Q: The target is a dinitrogenase iron-molybdenum cofactor biosynthesis domain-containing protein.

Target sequence: MRIAVPVVKSGDKILLVPHFGRAPSFAIIDLDGNSYRIVEIFQNPFLTHSHGRGVGVVNELVKKGVNTLLSLGAGYGAYYRLRELGIKIYYVTPPQGKKTMTLQEAMEMFLAGKAEEATGPREEDESH

Starting minibinder: NKKKKLNALDVDNEDGEDFRDLLRAMLRAFFRALRRGNGRVSRSYRRRFMRDLRRVLRRHAAQ

A model of the two together, with the target as the first chain:
Amino acid sequence: MRIAVPVVKSGDKILLVPHFGRAPSFAIIDLDGNSYRIVEIFQNPFLTHSHGRGVGVVNELVKKGVNTLLSLGAGYGAYYRLRELGIKIYYVTPPQGKKTMTLQEAMEMFLAGKAEEATGPREEDESH
Amino acid sequence: NKKKKLNALDVDNEDGEDFRDLLRAMLRAFFRALRRGNGRVSRSYRRRFMRDLRRVLRRHAAQ
């Protein structure tokens, strides 16, 4: 299983972001049974494009052999493009009282079966 | 500014897609589901797709 995770580097941490086409970077993870490794973390080459950011990202993930997205969310464009290609989508949610989630925490939740398989888009919840 | 207007539209769309591109992506995903289901989709899939389509259409009409 090869998993993509939208992330940003924040100091010495790698944090999940609630973006797809505007994610600063993506972590590529190989999962084999209960063990995983980070294959690479690559900068989003489409971040500054005014059009086609989501399409560009999807094409890059396909080229890297990605079959699964693990994310805080996915907008309508990302969701339906990934579904068109048969890429599975799982959502994680930060634990109660936390606003952020590290890549390690996200993978731990996925391995524990606490990630939700997507049945639709999940847009960022704005509580302000 | 024409450039400012175009960028504002794309900023509201995380993936840099306008309404037509989004609708096309949704339809392509639906046709994939039909192909995998030999011309049929589950009732729950159809219901979720129609919910999402209505939401996208309402969002577009509100602009």
């Amino acid at each position: 299983m090869r998993i993509a995770v939208p992330v940003v580097k924040s100091g010495d941490k790698i944090l999940l972001v609630p973006h797809f086409g505007r994610a600063p970077s993506f972590a590529i993870i190989d999962l084999d049974g209960n063990s995983y490794r980070i294959v690479e973390i690559f900068q989003n080459p489409f971040l500054t494009h005014s059009h086609g950011r989501g399409v560009g990202v999807v094409n890059e993930l396909v080229k890297k052999g990605v079959n699964t997205l693990l994310s805080l969310g996915a907008g309508y464009g990302a969701y339906y493009r990934l579904r068109e290609l048969g890429i599975k989508i799982y959502y994680v949610t930060p634990p109660q009282g936390k606003k952020t989630m590290t890549l390690q925490e996200a993978m731990e939740m996925f391995l524990a079966g606490k990630a939700e398989e997507a049945t639709g888009p999940r847009e960022e919840d704005e509580s302000h | 500014n024409k450039k400012k207007k175009l960028n504002a539209l794309d900023v509201d769309n995380e993936d840099g897609e306008d309404f037509r591109d989004l609708l096309r992506a949704m339809l392509r995903a639906f046709f994939r589901a039909l192909r995998r289901g030999n011309g049929r989709v589950s009732r729950s899939y159809r219901r979720r797709f129609m919910r999402d389509l209505r939401r996208v259409l309402r969002r577009h009409a509100a602009q």

A: All structures and binding effects here are predictions, as none of these binders has been made or assayed.

Q: What does Glu17Phe, in the binder's loop, do?

A: Predicted affinity rises, and this variant becomes the reference. Glutamate forms a salt bridge with target Arg81, whereas phenylalanine nestles among target Phe20, Gly54, Val55, Gly77, Ala78 and Arg81. Filling this largely nonpolar pocket probably outweighs the lost charge pair, though nearby loop hydrogen bonds also rearrange.

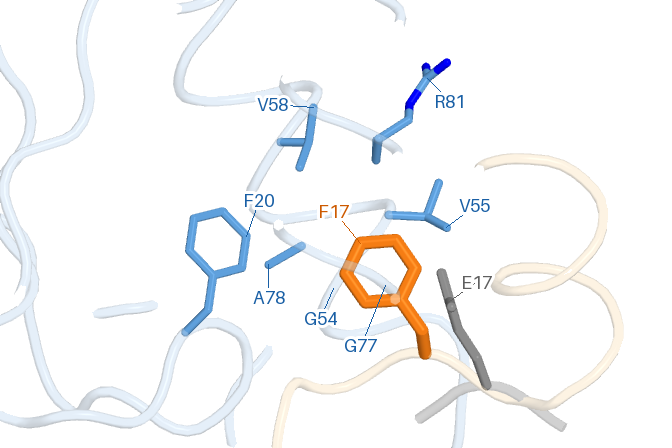
Glu17Phe, with the old side chain gray, the new one orange, and target residues including Phe20, Val55 and Arg81 blue. Each close-up shows one of several predicted models, with close polar atoms joined by dashes; only those that persist from model to model count as bonds in the text.

Q: What about Gly16Glu/Phe17Glu in the same loop?

A: Computed binding drops sharply, with no reliable bound structure. The pair removes the pocket-filling ring and replaces a glycine whose backbone hydrogen-bonds to target Arg53 and Gly54. Both mutations may contribute.

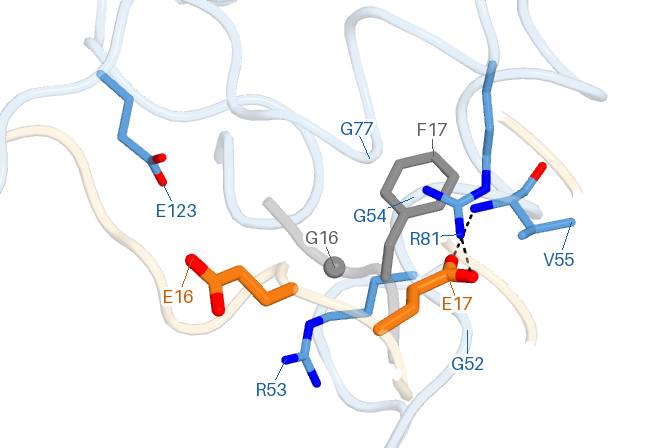
Gly16Glu/Phe17Glu, with target Arg53, Gly54, Val55 and Arg81.

Q: And Phe17Arg alone?

A: It is computed to be strongly unfavorable, and the binder cannot be placed with confidence. A positive charge probably suits neither the nonpolar pocket that phenylalanine occupies nor the adjoining target Arg81.

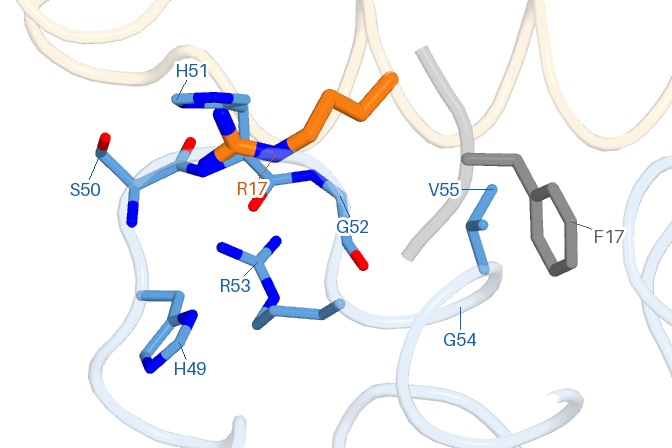
Phe17Arg overlaid on the reference pose, with target His51, Arg53 and Val55.

Q: How does Lys5Arg, near the binder's N-terminus, fare?

A: Predicted affinity is essentially unchanged, so lysine stays. Neither side chain makes lasting contact with the target.

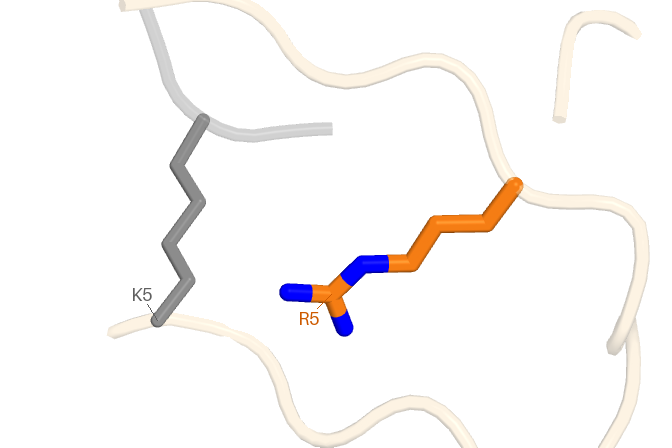
Lys5Arg, with the reference overlaid on the new pose and no target residue near enough to draw.

Q: What happens with Asp52Phe in the binder's second helix?

A: It is predicted to weaken binding. Aspartate rests against target Tyr76 and Tyr80 and hydrogen-bonds to Tyr80. Phenylalanine touches both rings and adds target Pro121, but that apparently does not repay the lost hydrogen bond.

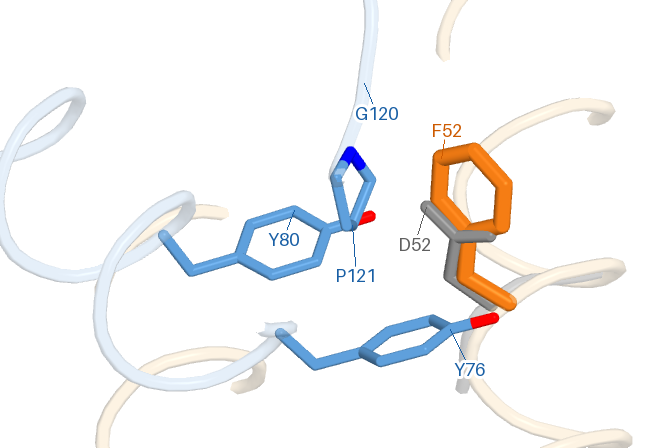
Asp52Phe, with target Tyr76, Tyr80 and Pro121.

Q: And Leu22Met in the binder's first helix?

A: Computed binding holds about level, and leucine is retained. The side chain's contact moves from target Tyr76 to Gly77. Meanwhile binder Asp52 reaches target Pro121, and binder Asp15 loses a hydrogen bond to target Gly77, in what looks like an even trade.

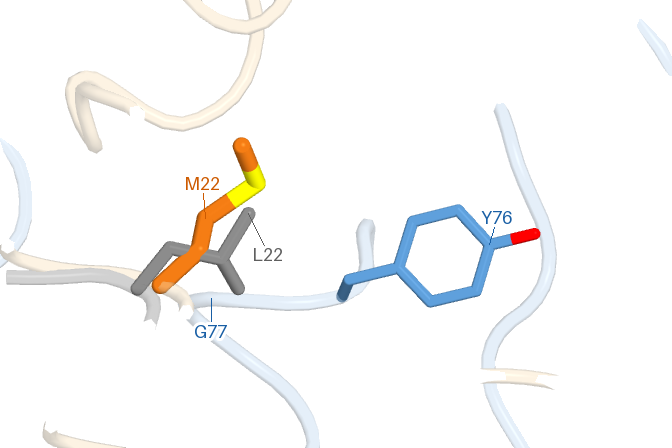
Leu22Met, with target Tyr76 and Gly77.

Q: What does Asp15Pro do in the binder's loop?

A: Predicted affinity falls steeply, leaving no dependable pose. The aspartate residue hydrogen-bonds to the target backbone at Gly21, Gly77 and Ala78 and lies against Gly75. Proline has neither a carboxylate nor a backbone NH and restricts the loop's shape, so it probably cannot support this network.

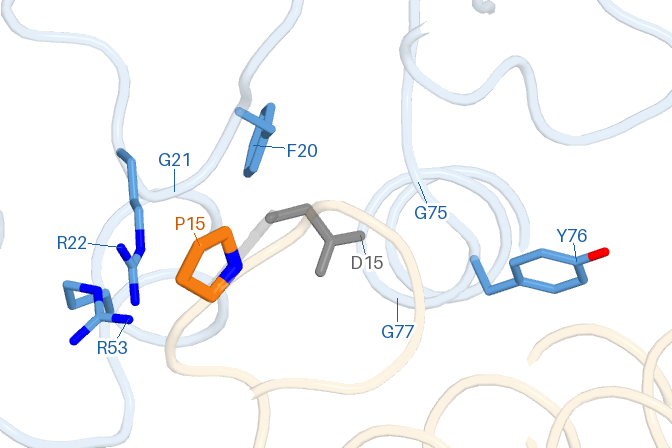
Asp15Pro overlaid on the reference pose, with target Gly21, Gly75 and Gly77.

Q: How about Asp12Glu/Ala25Ser, in the loop and first helix?

A: The pair is computed to be favorable and joins the reference. Binder Glu12 keeps aspartate's contact with target His51 and its hydrogen bonds to the Gly52 and Arg53 backbone, and the longer side chain adds a salt bridge to Arg53. Binder Ser25 sits against target Tyr80 and Arg81, as alanine does. The second helix also gains contacts with target Thr119 and Pro121, while binder Gly16 loses a hydrogen bond. Neither mutation can be credited alone.

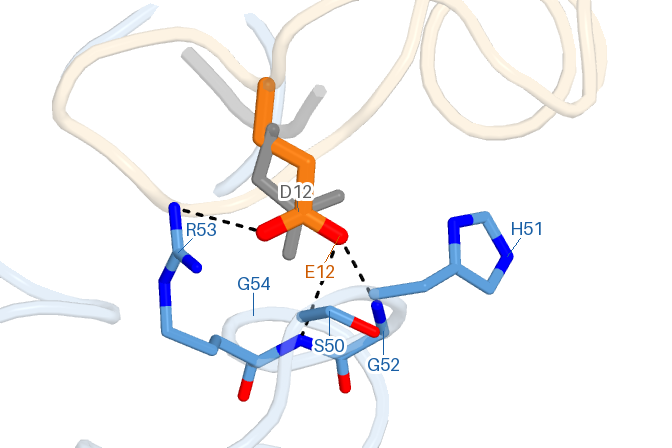
Asp12Glu, with target His51, Gly52 and Arg53.

Q: What is the effect of Arg32Met in the first helix?

A: Computed binding goes down. Both side chains lean on target Glu84, and the binder's loop even gains contacts, so the contacts do not explain the result. Losing a positive charge near that glutamate is one possibility.

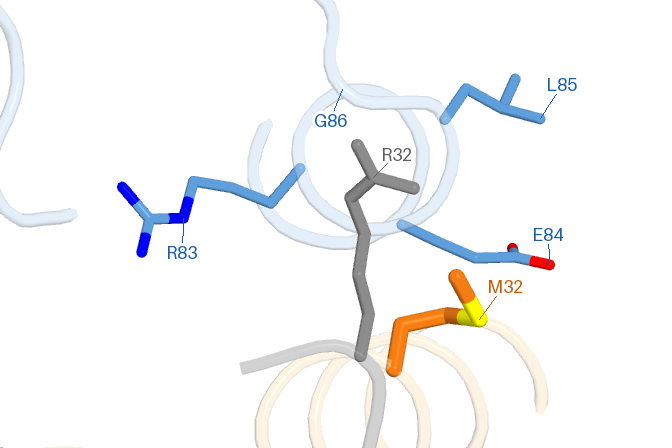
Arg32Met, with target Arg83, Glu84 and Gly86.

Q: And Asp18Ser in the loop?

A: It is predicted to strengthen binding and is carried forward. Neither residue touches the target steadily, so the effect may come through loop shape. Binder Glu14 gains a backbone hydrogen bond to target Arg53, binder Asp15 rearranges around target Gly21, and binder Glu12 loses its salt bridge. These mixed shifts give no clear cause.

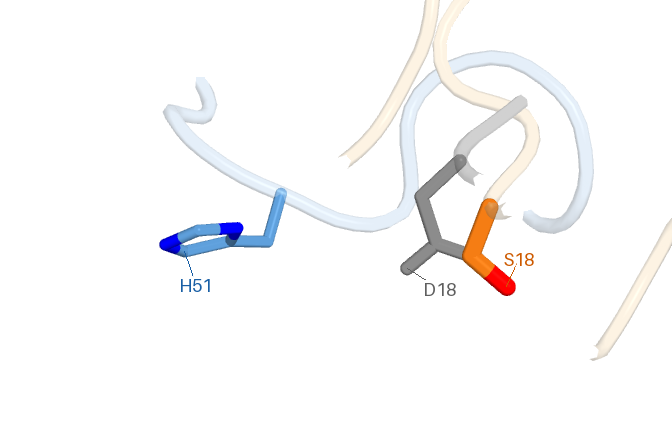
Asp18Ser, with target His51.

Q: What follows from Ser25Trp in the first helix?

A: Predicted affinity falls a long way, and no trustworthy complex emerges. Serine fits against target Tyr80 and Arg81 and, in the current reference, hydrogen-bonds to Glu84. A site that accepts alanine and serine probably lacks room for an indole ring.

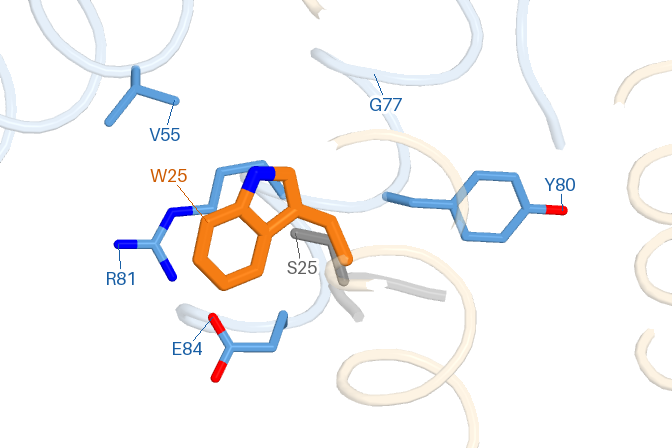
Ser25Trp, with target Tyr80, Arg81 and Glu84.

Q: How does Asp52Leu compare with the reference?

A: It is computed to be highly unfavorable, with the binder's placement uncertain. Leucine resembles aspartate in shape but, like phenylalanine, cannot make its hydrogen bond to target Tyr80. That may explain the direction, though not why leucine costs so much.

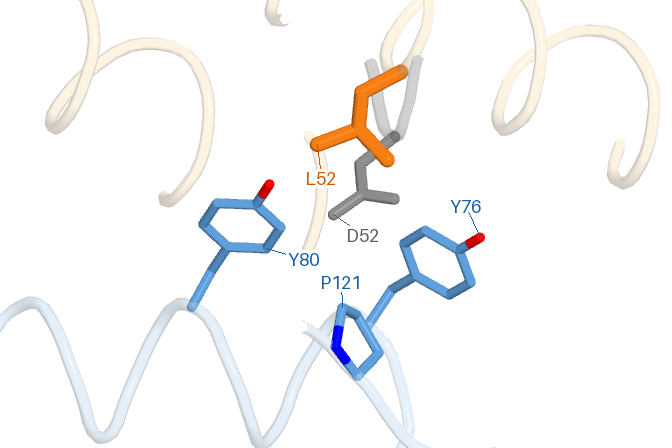
Asp52Leu, with target Tyr76, Tyr80 and Pro121.

Q: What about the charge reversal Arg36Glu in the first helix?

A: Computed binding goes up, making this the new reference. Arginine has no steady target contact, while glutamate just grazes target Arg83, and binder Arg32 gains a hydrogen bond to the backbone of target Glu84. Replacing repulsion with attraction near target Arg83 plausibly helps, since charges act without close contact.

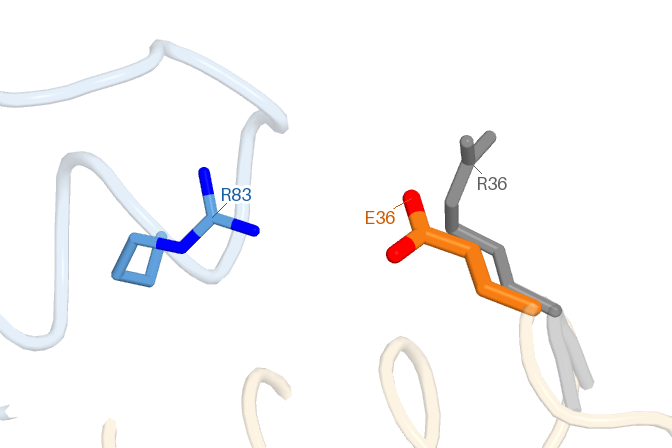
Arg36Glu, with target Arg83.

Q: And Phe49Met in the second helix?

A: This mutation is predicted to weaken binding. Phenylalanine presses against target Tyr80, which methionine only brushes, and binder Asp15 loses contacts with target Gly21. A flat aromatic ring probably covers the tyrosine better than a flexible chain does.

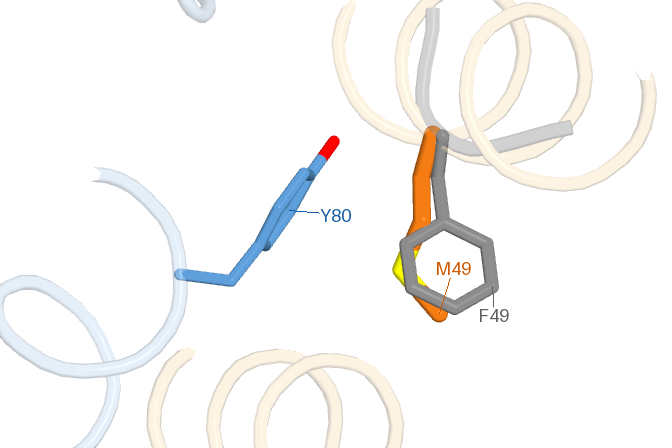
Phe49Met, with target Tyr80.

Q: What does Arg32Trp do?

A: Computed binding goes far down, without a credible bound arrangement. In the reference, arginine hydrogen-bonds to the backbone of target Glu84 and touches Gly86. Tryptophan, like methionine, removes the positive charge, and its rigid bulk may add a poor fit.

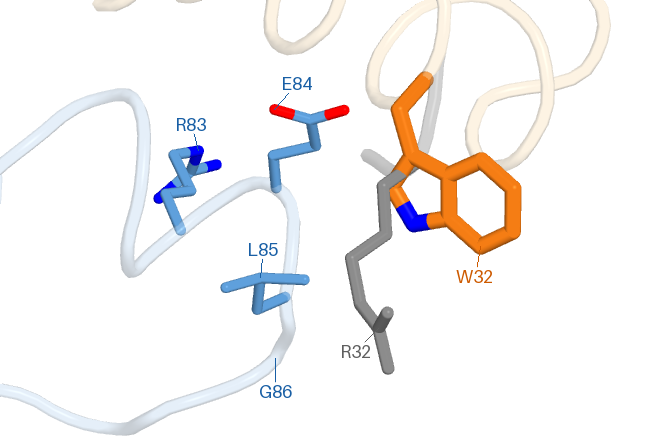
Arg32Trp, with target Arg83, Glu84 and Gly86.

Q: How does Glu36Pro/Phe49Ala, with a mutation in each helix, turn out?

A: Predicted affinity falls sharply. Proline loses the light contact with target Arg83 and may distort the helix. Alanine still touches target Tyr80 but offers much less surface. In the loop, binder Glu14 lets go of target Arg22 while binder Glu12 gains contacts. The two mutations' shares cannot be separated.

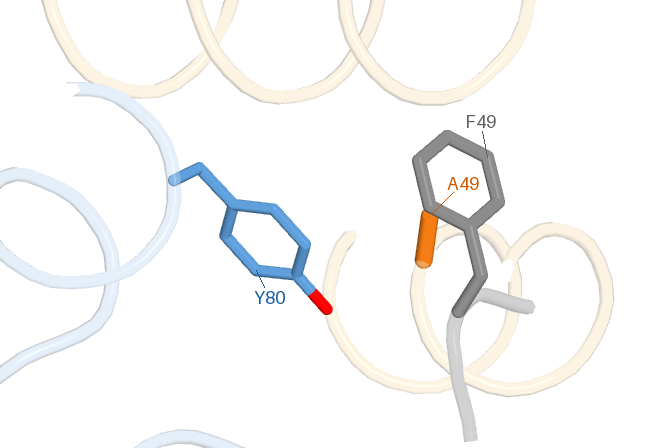
Phe49Ala, with target Tyr80.

Q: And Asp52Gly?

A: It is computed to be unfavorable. Glycine gives up both the packing and the hydrogen bond with target Tyr80, scarcely reaches Tyr76, and may loosen the helix. Phenylalanine, leucine and glycine all lack aspartate's polar group, which suggests that its hydrogen bond matters.

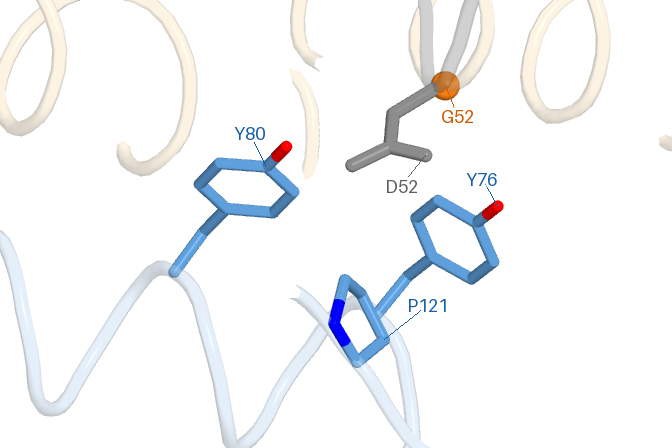
Asp52Gly, with target Tyr76, Tyr80 and Pro121.

Q: Which design ranks best overall?

A: The one carrying Asp12Glu/Glu17Phe/Asp18Ser/Ala25Ser/Arg36Glu. Its predicted affinity is far above that of the starting binder, and its interface is modelled with confidence.

Its sequence: NKKKKLNALDVENEDGFSFRDLLRSMLRAFFRALREGNGRVSRSYRRRFMRDLRRVLRRHAAQ

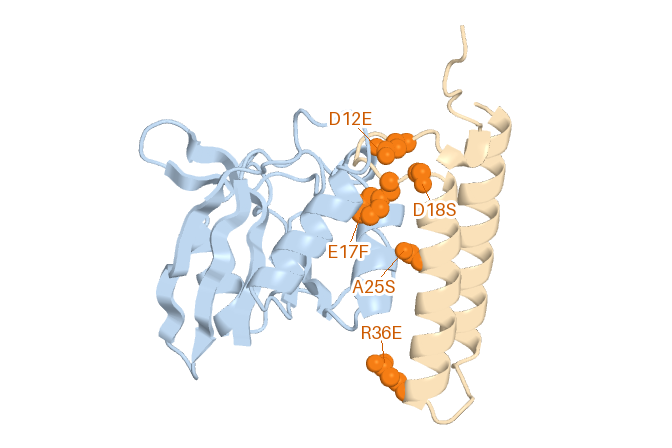
The whole final complex, with the target pale blue, the binder pale orange, and side chains that differ from the start as orange spheres.

Q: What does this target want from a binder?

A: In the binder's loop, the predictions favor a nonpolar ring, Phe17, in the pocket formed by target Gly54, Val55, Gly77, Ala78 and Arg81. Beside it, binder Glu12, Asp15 and Gly16 hydrogen-bond to the target backbone, and the acidic binder residues Glu14 and Asp15 pair with target Arg22. Serine is preferred to aspartate at binder position 18.

Along the binder's helices, they favor a small residue at 25, arginine at 32 beside target Glu84, and glutamate at 36 near target Arg83. Target Tyr80 is best served by both an aromatic neighbor, binder Phe49, and a hydrogen-bond partner, binder Asp52. Leucine and methionine do about equally well at binder position 22.

The predictions argue against a charge at binder position 17, proline at 15, tryptophan at 25, nonpolar replacements at 32 or 52, and loss of the ring at 49.